Researcher: The target is the carboxypeptidase inhibitor from Rhipicephalus bursa: NECVSKGFGCLPQSDCPQEARLSYGGCSTVCCDLSKLTGCKGKGGECNPLDRQCKELQAESASCGKGQKCCVWLH

The starting nanobody, numbered sequentially along its chain, is: EVQLVESGGGLVQPGGSLTLSCAASGFPFRFWNMAWYRQAPGKKRELVAGVAIVGVTDYMDSVKGRFTISRDNAKNSVYLQMNSLRAEDTAVYYCAALFTISSSLAYWGQGTLVTVSS

Co-folded model of the target and the binder:
Amino acid sequence: NECVSKGFGCLPQSDCPQEARLSYGGCSTVCCDLSKLTGCKGKGGECNPLDRQCKELQAESASCGKGQKCCVWLH
Amino acid sequence: EVQLVESGGGLVQPGGSLTLSCAASGFPFRFWNMAWYRQAPGKKRELVAGVAIVGVTDYMDSVKGRFTISRDNAKNSVYLQMNSLRAEDTAVYYCAALFTISSSLAYWGQGTLVTVSS
């Protein structure tokens, strides 16, 4: 589709912030400039409670706010 | 359209080795976490090994030290080196692309059968 052919990705709206959204077609969801995603999600992680057993991206955990850490693989 | 195509499965004796390959197309591979899952008959699909977009890996406990996941972003490919194979490693192995671990957005290959038997 057009979005992917331009080097971007189709993501649910909840995973693509407004500033990263593009108007290229072909997605049933939204076309997203993945290079504009920052923080934990931009590195492929997900913010989780501090007591969750997971493989942490420590460098990105600050982007999750107080009481959370950035996890890429849940145990 | 998204495609994940696994190869390298087969029949191998206990103690043997196999390398699984997964060729990906139709999405921006370098921005996706990649993983190998497996499913044995009558069991739920389980994560075997994962490699995040920043290169951080994880392995299920029973394969640590025996399996190695790697990715090559220039070739849009992910690999699973399986050494010291055991009968319990017998399963269909699936390549998966995951945006995040909790996201419903995942792409799956058709699977490649690995049989470890005498």

Modeller: All structures and effects here come from computation, and none has been measured experimentally.

Researcher: What does changing the nanobody's isoleucine 101 to leucine do?

Modeller: Computed binding is essentially unchanged, so the starting design remains the template, the one each step builds on. Either side chain in this CDR3 position rests against target Cys71, Val72, Trp73 and Leu74, suggesting that this hydrophobic patch accepts both shapes.

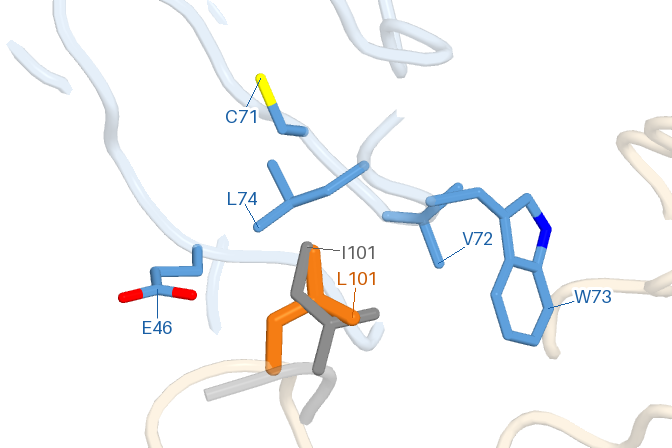
Isoleucine 101 to leucine beside target Cys71 to Leu74, with the old side chain gray, the new one orange and target residues blue. These views use one predicted model apiece and draw its polar contacts as dashes; the text follows the consensus of the predictions, so the two can differ.

Researcher: What about valine 54 to alanine with serine 102 to threonine?

Modeller: The pair is predicted to diminish binding. In CDR2, Val54 lies against target Lys43 and Leu57, which the shorter alanine hardly reaches. In CDR3, threonine keeps serine's hydrogen bond to target Glu46 and adds packing there and on Leu74. The loss at 54 may outweigh that gain.

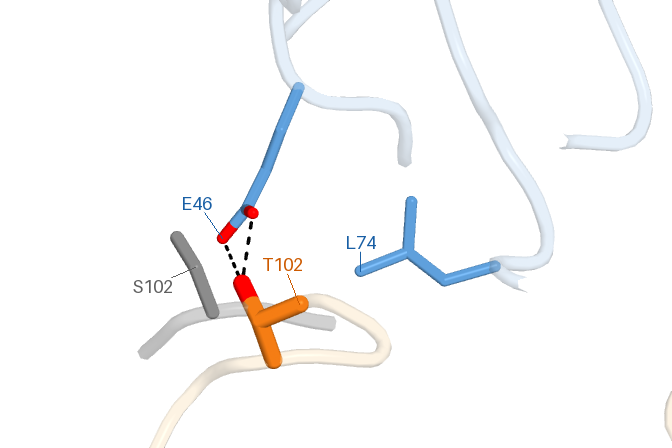
Serine 102 to threonine, with target Glu46 and Leu74.

Researcher: And aspartate 58 to leucine with threonine 100 to serine?

Modeller: Computed binding goes down. Asp58 in CDR2 sits against target Trp73 and His75 and hydrogen-bonds to the histidine. Leucine keeps only the tryptophan contact. Binder position 100 scarcely meets the target either way, so the lost polar interaction is the likelier cause.

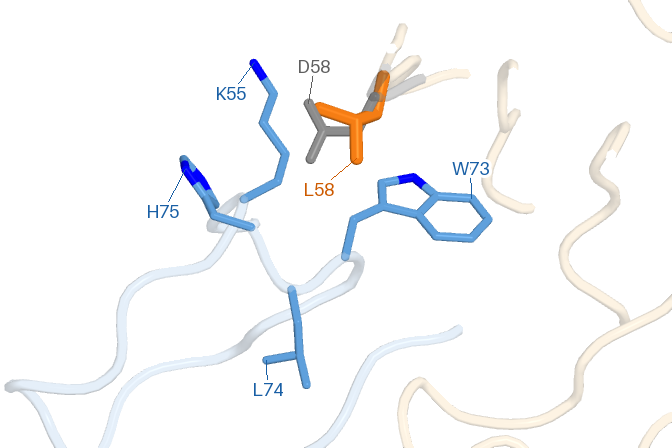
Aspartate 58 to leucine, with target Lys55, Trp73 and His75.

Researcher: How do proline 28 to tryptophan and valine 51 to lysine fare?

Modeller: They are predicted to diminish binding. Pro28 in CDR1 nestles against target Phe8, Gly9 and Leu34, whereas the bulky tryptophan meets Gly7 and Phe8. Binder position 51 only grazes target Trp73 before and after, although a charge there might disturb the nanobody's own packing.

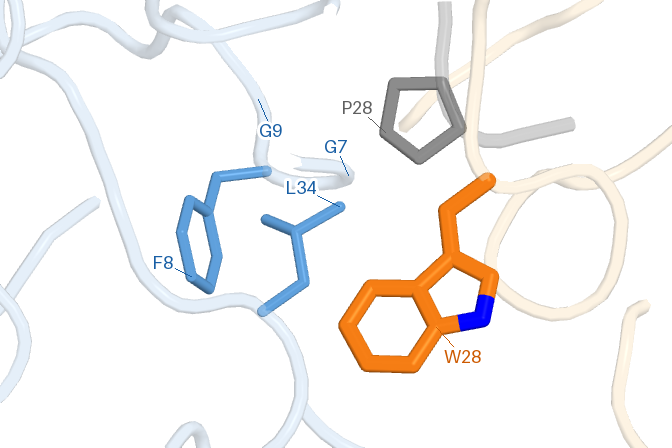
Proline 28 to tryptophan, with target Gly7, Phe8, Gly9 and Leu34.

Researcher: What follows from threonine 57 to methionine and threonine 100 to leucine?

Modeller: Computed binding goes down. Both binder positions stay at the fringe, 57 near target Lys55 and Trp73 and 100 near target Gly45, so the added hydrophobic surface seems to find no snug partner. Binder Pro28 and Phe31 also lose target Leu34.

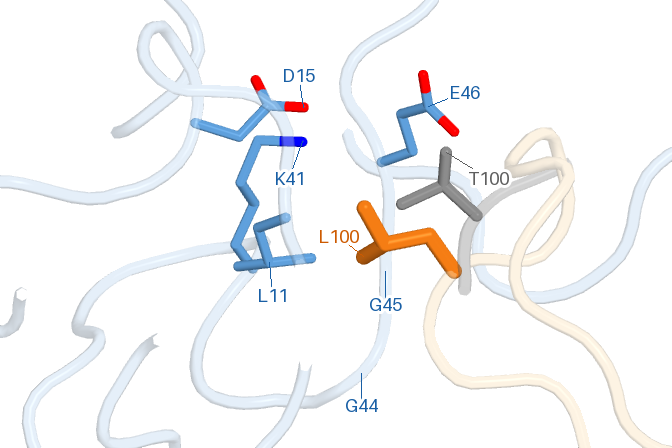
Threonine 100 to leucine, with target Leu11, Asp15, Lys41, Gly45 and Glu46.

Researcher: Suppose a step combines threonine 57 to glutamine, serine 103 to arginine and leucine 105 to methionine?

Modeller: Predicted binding holds level, and the template stays. Binder position 57 remains peripheral, and Arg103 finds no lasting partner, although the serine lies near target Asp15. Met105 trades leucine's contact with target Leu11 for Pro12, plausibly an even hydrophobic exchange.

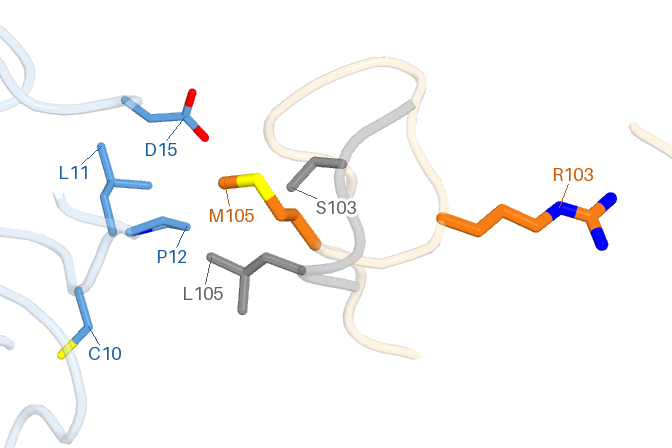
Leucine 105 to methionine and serine 103 to arginine, with target Leu11, Pro12 and Asp15.

Researcher: What about glycine 26 to tyrosine with valine 54 to tyrosine?

Modeller: This is predicted to diminish binding. Binder position 26 still only brushes target Val4, while Tyr54 keeps target Lys43 but loses Leu57. Both a smaller and a larger residue at 54 give up that packing, so valine may be a good fit, though neither substitution occurs alone.

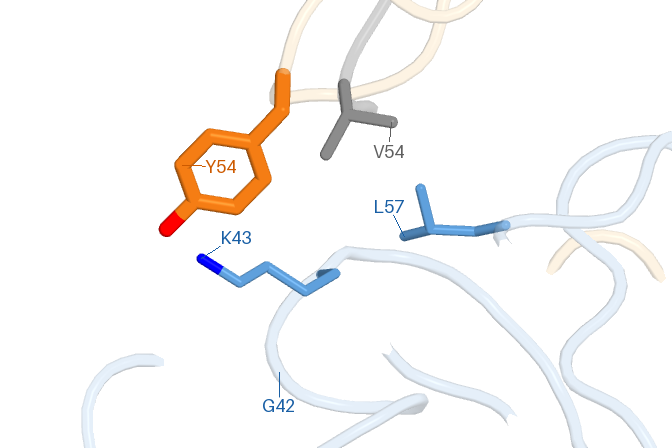
Valine 54 to tyrosine, with target Gly42, Lys43 and Leu57.

Researcher: And isoleucine 101 to glycine?

Modeller: Computed binding stays about the same, so the template keeps isoleucine. Glycine gives up the packing on target Cys71 through Leu74, but its backbone hydrogen-bonds to that of target Gly44. This bond may compensate for the missing side chain.

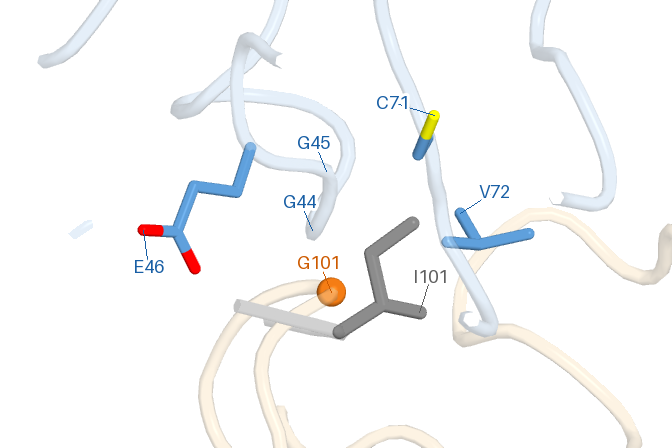
Isoleucine 101 to glycine, with the old binder laid onto the new pose beside target Gly44, Cys71 and Val72.

Researcher: What does alanine 52 to serine do?

Modeller: Computed binding goes up, and Ser52 enters the template. Alanine in this CDR2 position rests on target Val72, whereas serine only skims Val72 and Trp73. Binder Leu98 also loses target Trp73. The gain belongs to this substitution, but the contacts do not explain it.

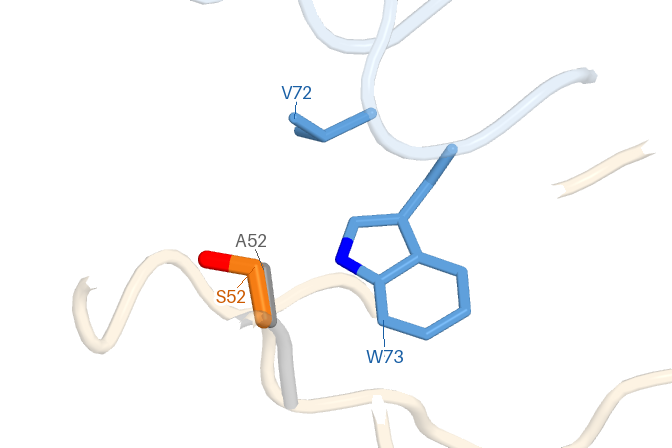
Alanine 52 to serine, with target Val72 and Trp73.

Researcher: How about tryptophan 32 to phenylalanine with isoleucine 101 to proline?

Modeller: Together they are predicted to boost binding, and both are carried forward. Either aromatic residue at CDR1 position 32 makes only glancing contact with target Leu34. Pro101 keeps isoleucine's current contacts with target Glu46, Val72 and Leu74, and exchanges Trp73 for Gly45. Proline may steady the loop, but the credit cannot be divided.

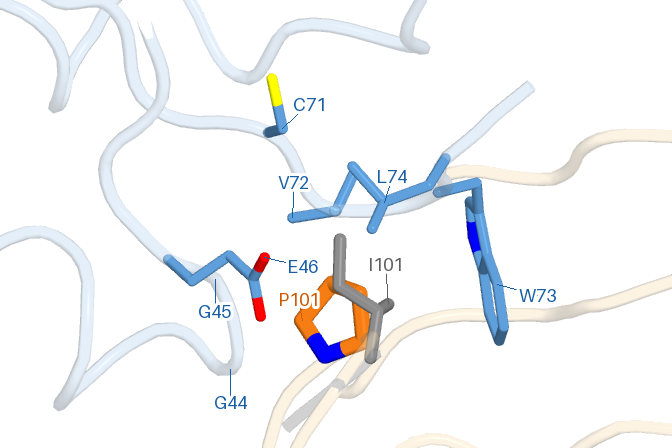
Isoleucine 101 to proline, with target Gly45, Glu46, Val72, Trp73 and Leu74.

Researcher: What happens with phenylalanine 31 to arginine, asparagine 33 to leucine and proline 101 to leucine?

Modeller: Computed binding goes up, and all three join the template. In CDR1, Arg31 keeps target Ser35 but loses Leu34. Leu33 gives up asparagine's hydrogen bond to the target Gly44 backbone, still lies against Gly44 and Trp73, and adds Val72. Leu101 settles on target Trp73 and Leu74, leaving Gly45, Glu46 and Val72. Hydrophobic cover of the strand around Trp73 may help, though no substitution is isolated.

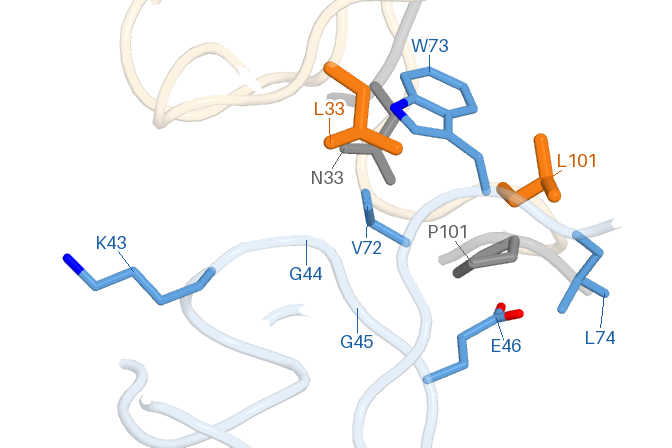
Proline 101 to leucine and asparagine 33 to leucine, with target Gly44, Val72, Trp73 and Leu74.

Researcher: And leucine 33 to asparagine with alanine 106 to serine?

Modeller: Predicted binding hardly moves, and the template is retained. Asn33 recovers the hydrogen bond to target Gly44 and loses Val72, while binder position 106 has no stable contact either way. Polar bonding and hydrophobic packing seem interchangeable at 33, so Leu33 alone probably does not explain the previous gain.

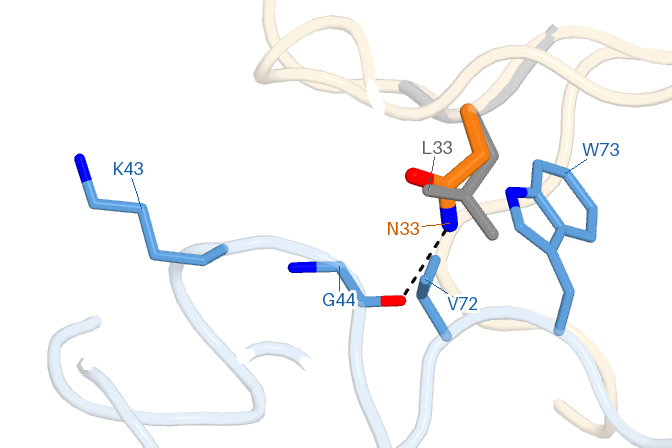
Leucine 33 to asparagine, with target Gly44, Val72 and Trp73.

Researcher: What about valine 51 to isoleucine, aspartate 58 to isoleucine and leucine 101 to tyrosine?

Modeller: Computed binding goes down sharply. Binder position 51 remains marginal. Ile58 touches target Trp73 and His75 but loses Lys55 and the hydrogen bond to His75. Tyr101 spreads across target Glu46 and Cys71 through Leu74 and hydrogen-bonds to Asn48, yet CDR1 loses contacts with target Leu34, Ser35 and Val72. Removing the aspartate may be costly, and the large ring may displace the neighbouring loop.

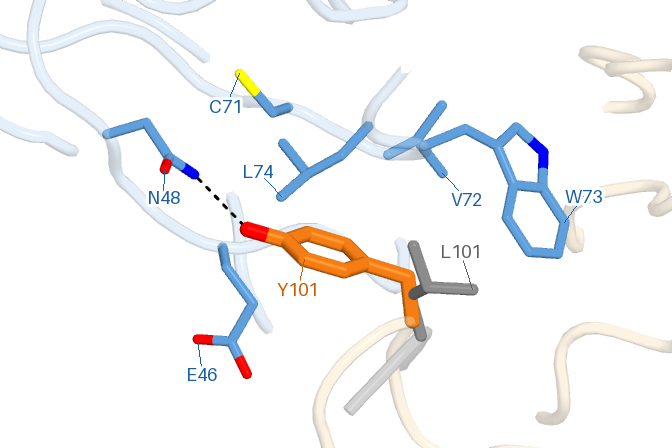
Leucine 101 to tyrosine, with target Glu46, Asn48 and Cys71 to Leu74.

Researcher: How does aspartate 58 to phenylalanine with threonine 100 to serine fare?

Modeller: It is predicted to diminish binding greatly. Phe58 lies against target Trp73 and His75, without aspartate's hydrogen bond or its contact with the positively charged Lys55. In this template, Thr100 meets target Gly44 and Glu46 and hydrogen-bonds to the glutamate, whereas serine keeps only Gly44. Either lost polar interaction could contribute.

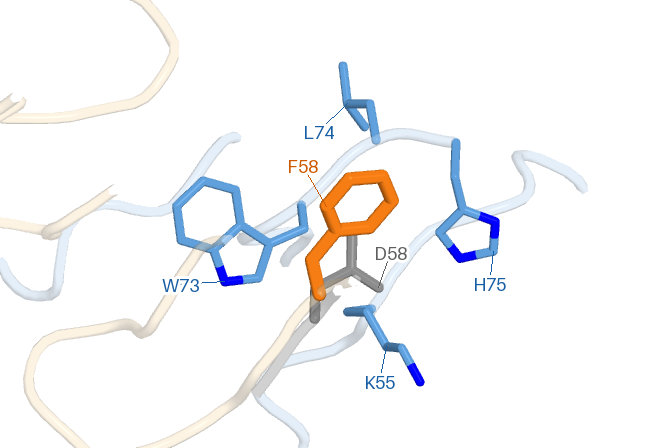
Aspartate 58 to phenylalanine, with target Lys55, Trp73 and His75.

Researcher: Which design comes out best overall?

Modeller: The template carrying Arg31, Phe32, Leu33, Ser52 and Leu101. Its computed binding is far better than the starting design's, and its interface is predicted with confidence. Its sequence is: EVQLVESGGGLVQPGGSLTLSCAASGFPFRRFLMAWYRQAPGKKRELVAGVSIVGVTDYMDSVKGRFTISRDNAKNSVYLQMNSLRAEDTAVYYCAALFTLSSSLAYWGQGTLVTVSS

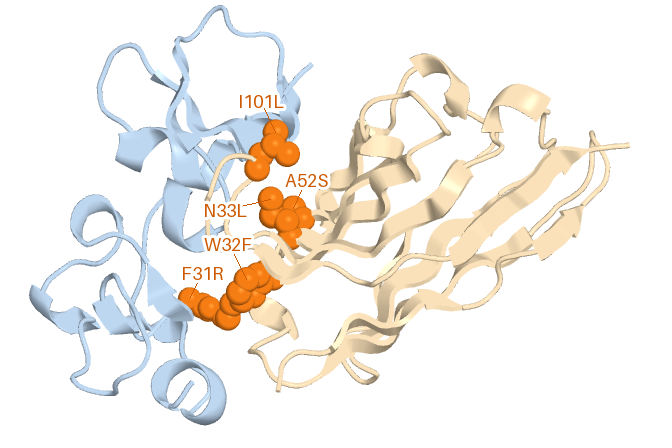
The final complex, with the target pale blue, the binder pale orange and side chains that differ from the start as orange spheres.

Researcher: So what does this target want from a binder?

Modeller: The predictions favor hydrophobic cover of target Val72, Trp73 and Leu74, flanked by polar partners. Binder Leu33, Val56, Leu101 and framework Leu47 supply the cover, with Val56 adding a backbone hydrogen bond to target Trp73. Binder Asp58 hydrogen-bonds to target His75, while binder Thr100 and Ser102 do so to target Glu46. Another hydrophobic patch places binder Phe99 against target Leu11, Leu37 and Lys41, with binder Leu105 also on Leu11.

In the binder, serine is favored over alanine at 52, and 33 appears to accept leucine or asparagine. Position 101 tolerates small or aliphatic residues. Arg31 and Phe32 meet target Ser35 and Leu34, though their separate worth is unknown.

The predictions argue most against hydrophobic replacements for binder Asp58. They also discourage replacing Thr100, resizing Val54, or placing large aromatic rings at 28 or 101. Each of these warnings rests on combined substitutions, so the blame on any one position remains an inference.